The target is a RelE/StbE replicon stabilization toxin from the PVC group, possibly a single domain of it: MIKKYNIEIKRSAEKEIKKLNKSELKRVLKKIDDLSTNPKGHDSIKLSNKNEYRVRVGKYRILYEILDQTFTIVVVKVGHRKNVYDF

The starting binder is a nanobody (VHH): QVQLQESGGGLVQAGGSLRLSCAASGYTKGIRVMGWYRQAPGKEREFVAAIYQNIYDEYADSVKGRFTISRDNAKNTVYLQMNSLKPEDTAVYYCAAFPGFTGSDGYWGQGTQVTVSS

Predicted starting complex, target first:
């Protein structure tokens, strides 16, 4: 069976998700669910020098960490693609 | 495993209020959504309300403005405040908890009866 990761969402990322309109919010939440079973899919980009990854959902990006020892994904940031100075 | 324990059901007159509680125990760190469903005799179980962590809540149209869902994260407890109750709200109310935001298997409580008399 496919490994299923636990999902944790940092409070700062929750606040970012909350600001999205309803349709965008649902798409982001669905993508986060998909990460639990496919954390390193074709559309995931590993950031150098860290256990951090990035995936795109429409005009937004999700920054997350994969903690393999505890089978946990930590969603760190959800931001607009145009606001990319931070990632 | 997650266990859910509902309380607060009972008999109330139309126009009255009730507050349902659902306490979650076991491995609750993985729960993303908690909510309430109800089933009246001879009808299918229907969605009432859900709370998605600290992000948003959602209501069935039939209860908007009358019911409020809330969560006490420290106690892993979800509440349903039901105001302006109508006889049509009579049902067994079930607490549910889901480890994903969409399309996941869930955990269910045993249900609590709410009866609204006219």
């Amino acid at each position: 069976m496919i490994k299923k990761y636990n999902i944790e969402i940092k409070r700062s990322a929750e606040k970012e998700i909350k600001k999205l309109n309803k349709s965008e919010l649902k798409r982001v939440l669905k993508k986060i669910d998909d990460l639990s079973t496919n954390p390193k899919g074709h559309d995931s980009i590993k950031l150098s020098n860290k256990n951090e990854y990035r995936v795109r959902v429409g005009k937004y990006r999700i920054l997350y960490e994969i903690l393999d020892q505890t089978f946990t994904i930590v969603v760190v940031k959800v931001g607009h693609r145009k606001n990319v100075y931070d990632f | 495993q997650v266990q859910l324990q509902e309380s607060g059901g009972g008999l109330v007159q139309a126009g009255g209020s009730l507050r349902l509680s659902c306490a979650a125990s076991g491995y609750t760190k993985g729960i993303r959504v908690m909510g309430w469903y109800r089933q009246a005799p001879g009808k299918e179980r229907e969605f009432v309300a859900a709370i998605y962590q600290n992000i948003y809540d959602e209501y069935a149209d039939s209860v908007k403005g009358r019911f409020t869902i809330s969560r006490d994260n420290a106690k892993n407890t979800v509440y349903l405040q039901m105001n302006s109750l109508k006889p049509e709200d009579t049902a067994v109310y079930y607490c549910a908890a889901f480890p994903g935001f969409t399309g996941s298997d869930g955990y269910w409580g045993q249900g609590t009866q709410v009866t609204v008399s006219s």

The site spans a helical surface of the target (including E14, I17, L25, L29 and D33), strand residues N6, I7 and I9, and loop residues K4 and Y5. Numbering is sequential along each chain rather than antibody-specific. All structures and effects on binding are computed, not measured, and reflect how a structure prediction model rates the interface. Each round edits the template, the best design up to that point.

Round 1 combines R32G (CDR1), N54K (CDR2) and T102D (CDR3). R32 rests against target I7, N54 grazes target E14 and K18, and T102 hydrogen-bonds to target D33. The set is expected to reduce affinity, and the template stands. No reliable pose emerges. Glycine gives up the I7 contact, and the new aspartate may repel D33.

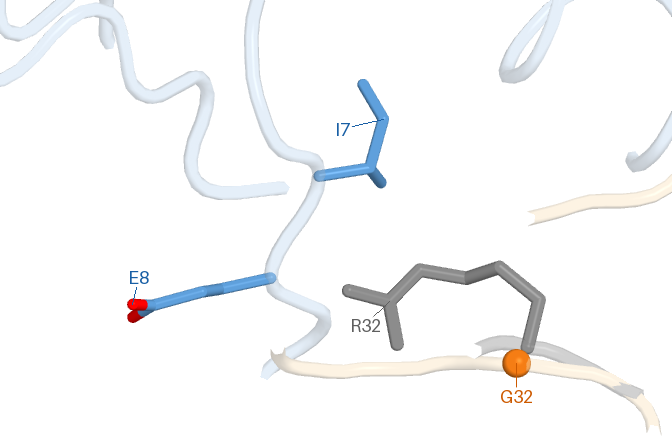
R32G near target I7 and E8, overlaid on the template's pose, with the old side chain gray, the new one orange and target residues blue. Only one of the repeated predictions is pictured each time, with dashes for its possible hydrogen bonds; the description keeps to bonds found in a majority of the models.

Round 2 makes T28I (CDR1), Q53G (CDR2) and G100T (CDR3). T28 has no consistent contact, Q53 brushes target I9 and E14, and G100 brushes target D33. These edits are expected to enhance affinity, and all enter the template. T100 now lies against D33 and binder N54 against E14, while I28 and G53 stay clear of the target. Threonine may fill space that glycine left empty, though its contribution is not isolated.

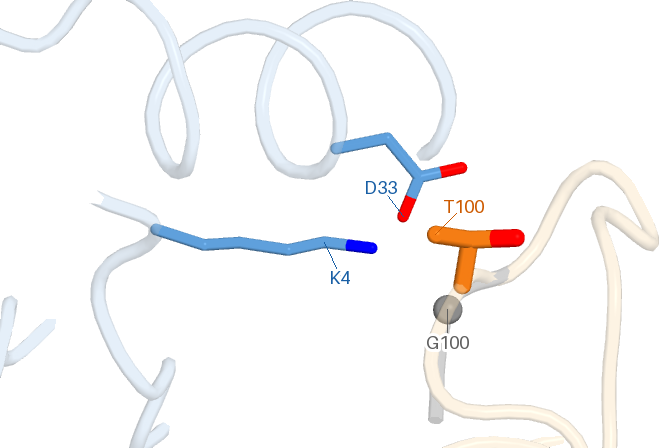
G100T with target K4 and D33.

Round 3 introduces R32L, Y56P (CDR2) and T100G. In this template R32 touches target I7 and forms a salt bridge with target D33, Y56 contacts target L25, and T100 contacts D33. A large reduction in affinity is expected, so the template is kept. The binder cannot be placed reliably. Leucine cannot pair with an acid, and proline may distort CDR2.

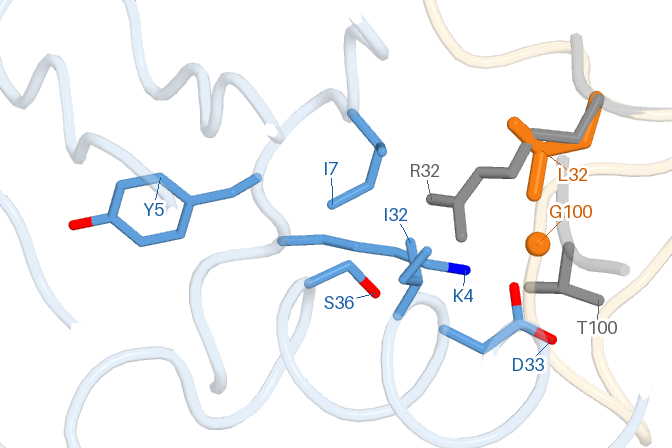
R32L and T100G near target I7, D33 and S36, overlaid on the template's pose.

Round 4 pairs K29H (CDR1) with R32F. Binder K29 forms a salt bridge with target E8, as R32 does with target D33. The pair is expected to reduce affinity sharply and is dropped. The pose becomes uncertain, plausibly because phenylalanine and a mostly neutral histidine leave both acids without a charged partner.

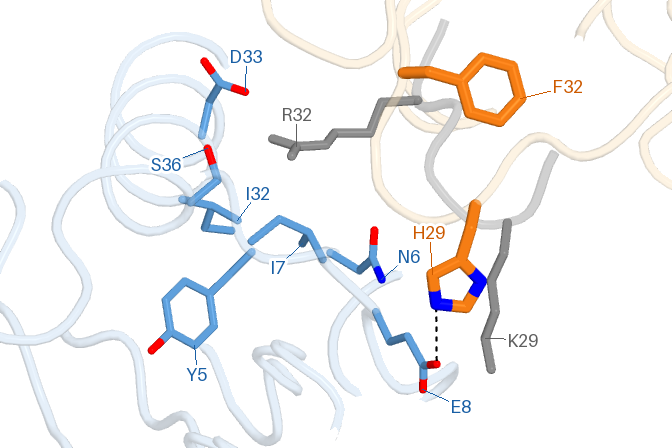
K29H and R32F with target I7, E8 and D33.

Round 5 tests R32F with N54L and F101M (CDR3). R32 spans target I7 and D33, N54 hydrogen-bonds to target E14 and K18, and F101 sits against target I9, L29 and D33. Affinity is expected to fall greatly, leaving the template unchanged. No dependable complex is modelled. The edits remove polar side chains facing two acids, and flexible methionine may fill the hydrophobic patch less well than a ring.

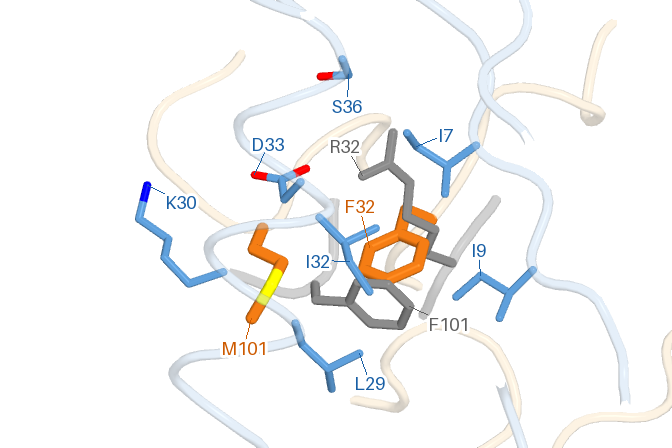
F101M and R32F with target I7, I9, L29 and D33.

Round 6 applies R32W, N54R and T100A, at positions that meet target I7 and D33, E14 and K18, and D33 respectively. This variant is expected to reduce affinity markedly and is set aside. Its placement is unresolved. Tryptophan adds bulk without the charge that suits D33, and arginine at 54, although complementary to E14, would lie near basic K18.

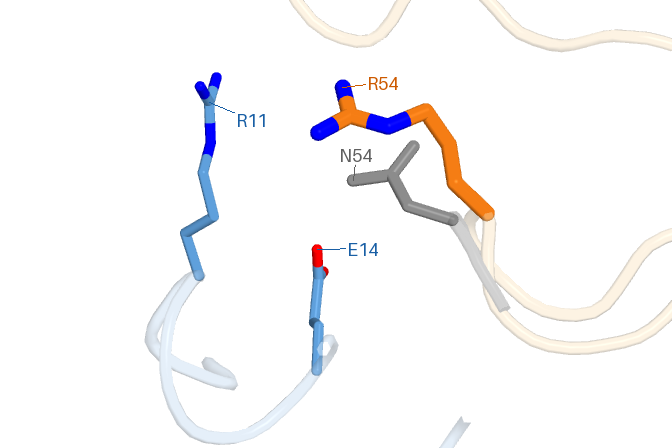
N54R with target R11 and E14.

Round 7 makes R32V, I55R (CDR2) and T102S. Alongside R32's contacts with target I7 and D33, I55 rests on target I17 and L25, and T102 touches target K30 and hydrogen-bonds to D33. Much lower affinity is expected, and the template remains. No trustworthy pose results. Serine keeps a hydroxyl, so the likelier causes are the lost salt bridge and a charge placed against hydrophobic helix residues.

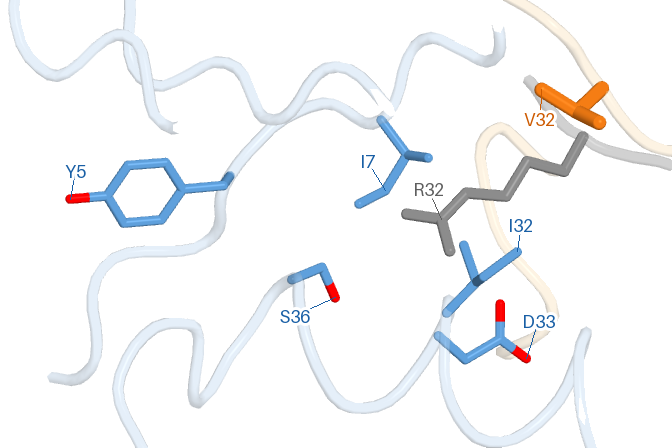
R32V near target I7, D33 and S36, overlaid on the template's pose.

Round 8 combines G30S (CDR1), R32I and T100I. G30 makes no lasting contact, whereas R32 and T100 both meet target D33, with R32 also reaching target I7. The combination is expected to reduce affinity substantially and is not retained. The binding geometry is left undefined. Two isoleucines may crowd the D33 carboxylate while offering it no polar partner.

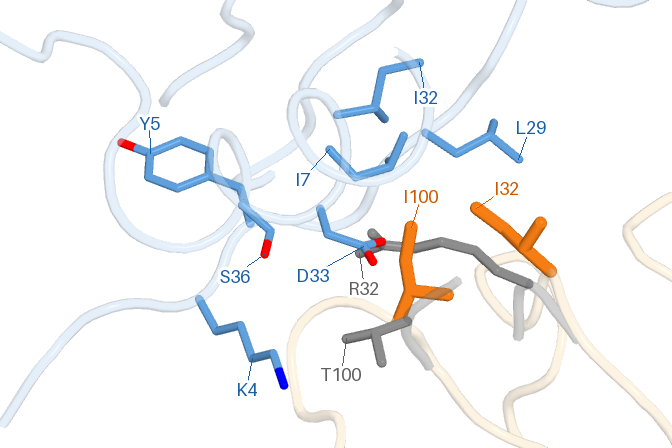
T100I and R32I near target I7, L29 and D33, overlaid on the template's pose.

Round 9 introduces K29R, T100S and T102P. K29 pairs with target E8, T100 touches target D33, and T102 contacts target K30 and bonds to D33 through backbone and side chain. A steep drop in affinity is expected, so none is kept. The model settles on no clear pose. Proline is the likeliest cause, since it has neither a hydroxyl nor a backbone NH, whereas the other edits are conservative.

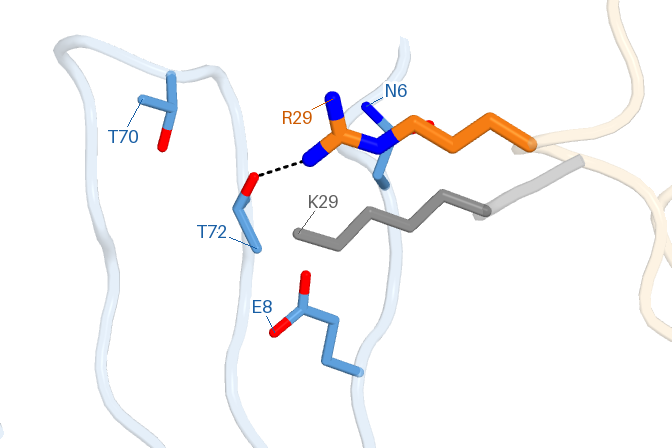
K29R with target N6, E8, T70 and T72.

Round 10 tests N54K, T100L and F101Y. N54 bonds to target E14 and K18, T100 meets target D33, and F101 covers target I9, L29 and D33. The edits are expected to reduce affinity greatly, and the template holds. Without a reliable pose, the cause is open: lysine may repel K18, leucine may crowd D33, or the tyrosine hydroxyl may suit the nonpolar patch poorly.

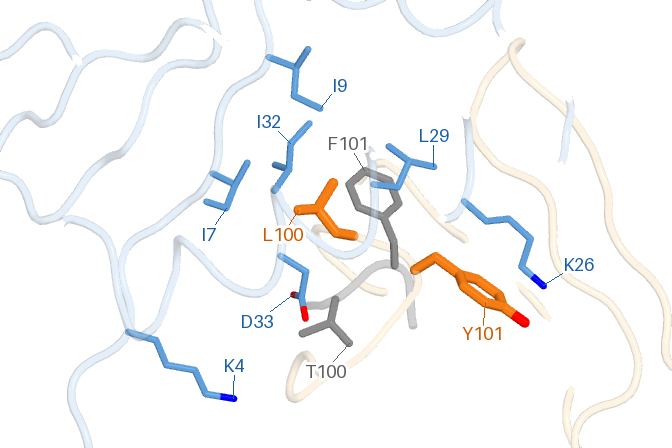
F101Y and T100L with target I9, L29 and D33.

Round 11 pairs R32L with N54V, replacing the salt-bridge partner of target D33 and a hydrogen-bond partner of target E14. Far lower affinity is expected, and the pair is discarded. The complex is poorly defined, probably because aliphatic side chains cannot satisfy either carboxylate.

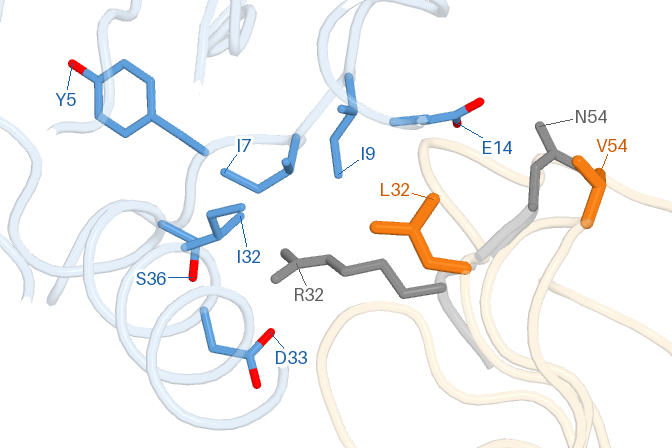
R32L and N54V near target I7, E14 and D33, overlaid on the template's pose.

Round 12 makes Y56H and P99L (CDR3). Y56 leans on target L25, and P99 only skims target K4. The pair is expected to enhance affinity and is carried into the template. H56 keeps the L25 contact, while L99 has no steady partner. Elsewhere, binder K29 gains contact with target N6, and binder Y52 and E58 form a hydrogen bond and a salt bridge, respectively, with target K26. The smaller ring or a less constrained CDR3 may let the binder settle against this lysine.

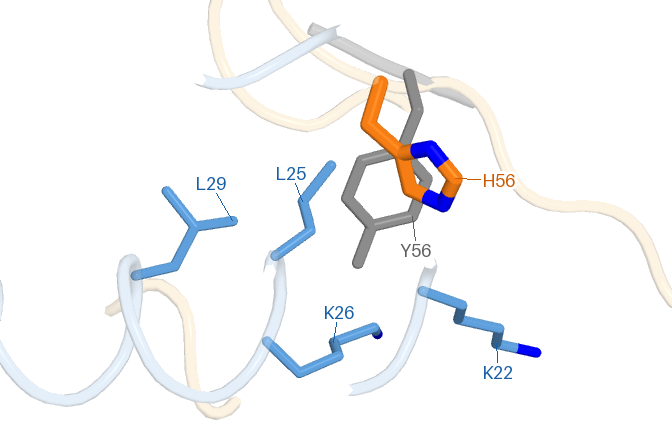
Y56H with target K22, L25, K26 and L29.

Round 13 combines I55F and F101H. I55 now contacts target E14 and I17, and F101 contacts target L29 and D33. These edits are expected to reduce affinity severely and are dropped. No firm placement is found. Phenylalanine may be too bulky at 55, and histidine too polar beside L29.

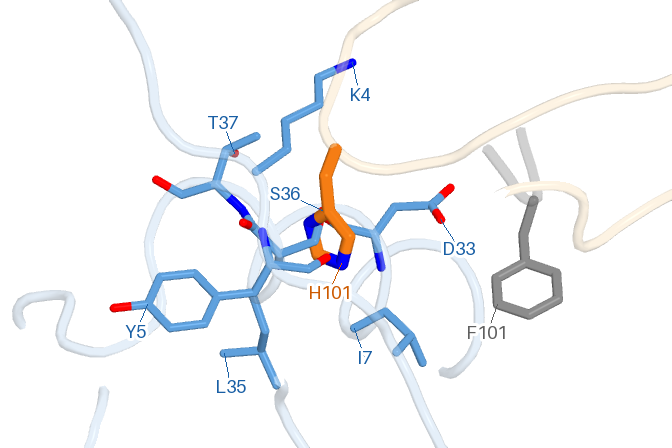
F101H near target I7, D33 and S36, overlaid on the template's pose.

Round 14 applies N54D, I55F and F101G. N54 bonds to target E14 and K18, I55 touches target E14 and I17, and F101 lies against target L29 and D33. A large loss of affinity is expected, and the template is unchanged. The pose is again uncertain. Glycine removes the ring covering L29, aspartate may repel E14, and bulk at 55 remains suspect.

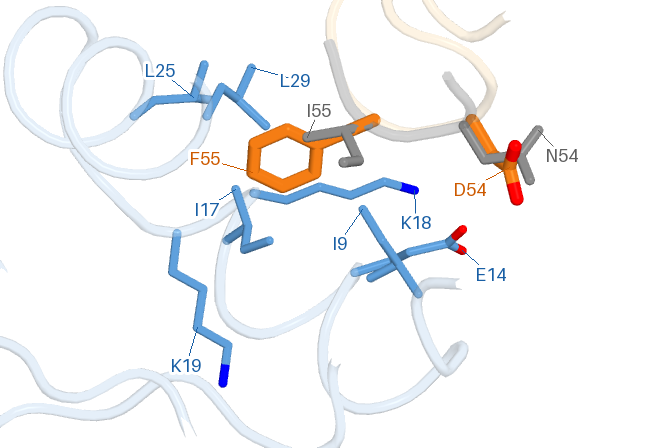
I55F and N54D near target E14, I17, K18 and L25, overlaid on the template's pose.

Round 15 edits CDR3 with G103M, S104T and D105E. G103 and S104 have no regular contacts, and D105 forms a salt bridge with target K4. The set is expected to enhance affinity and joins the template. E105 keeps the bridge, and M103 and T104 remain off the target. Binder Y52 comes to rest against target K26, while binder N54 loses its hydrogen bond to target E14. Glutamate's longer reach may help, but the contacts do not clearly explain the gain.

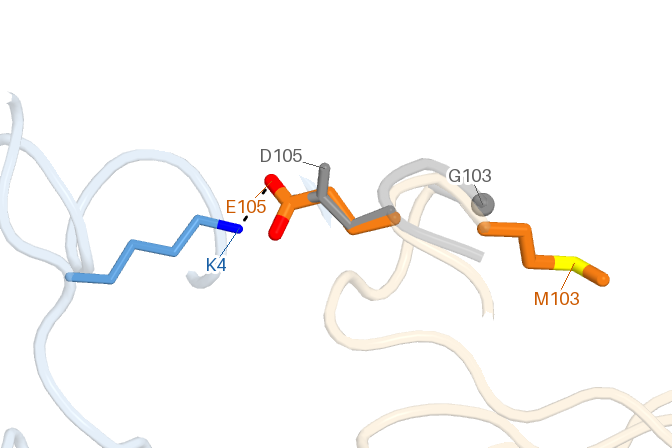
D105E and G103M with target K4.

Round 16 tests K29R, H56F and D57I (CDR2). K29 touches target N6, H56 touches target L25, and D57 has no stable contact. Affinity is expected to stay about the same, so the template is retained. R29 keeps N6 and adds a salt bridge to target E8 and a hydrogen bond to target T72. F56 meets target K22 as well as L25, and I57 stays uninvolved. Binder T100 regains contact with target D33, but Y52 no longer rests against K26, so gains and losses may offset.

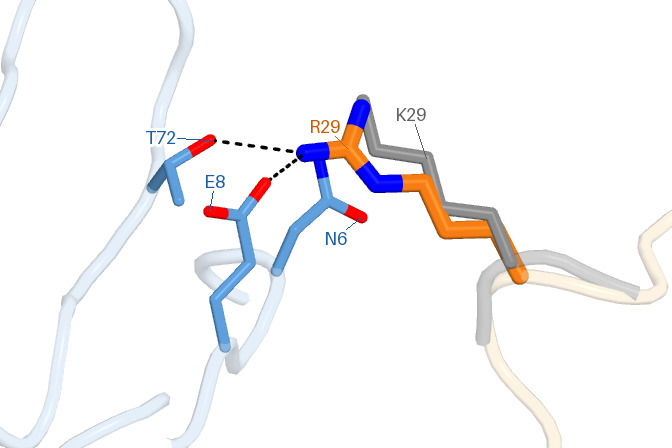
K29R with target N6, E8 and T72.

The best design is the round 15 template, which carries T28I, Q53G, Y56H, P99L, G100T, G103M, S104T and D105E. Its interface is confidently modelled, and it is expected to have much higher affinity than the starting binder.

Its sequence is: QVQLQESGGGLVQAGGSLRLSCAASGYIKGIRVMGWYRQAPGKEREFVAAIYGNIHDEYADSVKGRFTISRDNAKNTVYLQMNSLKPEDTAVYYCAAFLTFTMTEGYWGQGTQVTVSS

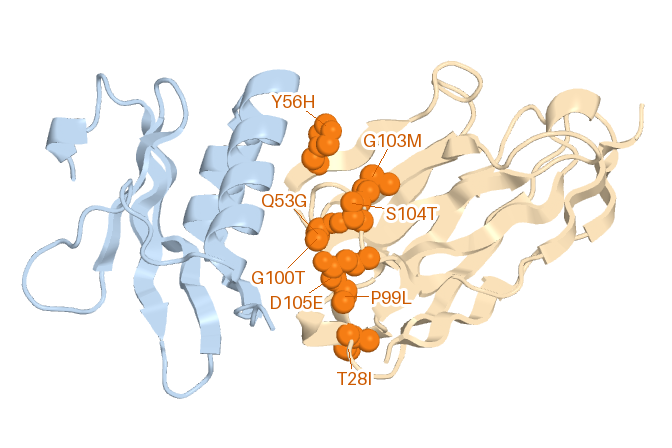
The final complex, with the target pale blue, the binder pale orange and side chains that differ from the start as orange spheres.

The predictions favor a binder built around target D33 and the neighboring hydrophobic surface. Arginine at binder position 32 pairs with D33, lies against target I7 and hydrogen-bonds to target Y5 and S36. F101 covers target I9 and L29, and both its backbone and that of T102 bond to D33. On the helical face, the predictions favor isoleucine at 55 against target E14 and I17, and a ring at 56 against target L25, where tyrosine, histidine and phenylalanine all make contact. The target's lysines suit acidic partners: E58 for K22 and K26, supported by Y52, and E105 for K4. Binder Y27 and a basic residue at 29 engage target N6.

The predictions disfavor uncharged residues at 32, replacement of F101, charge or bulk at 55, proline at 56 or 102, and an acid at 102. Every variant replacing N54 also fares worse, although its bond to E14 proves dispensable. Because edits are always made in groups, these preferences are inferences, best supported at positions 32 and 101.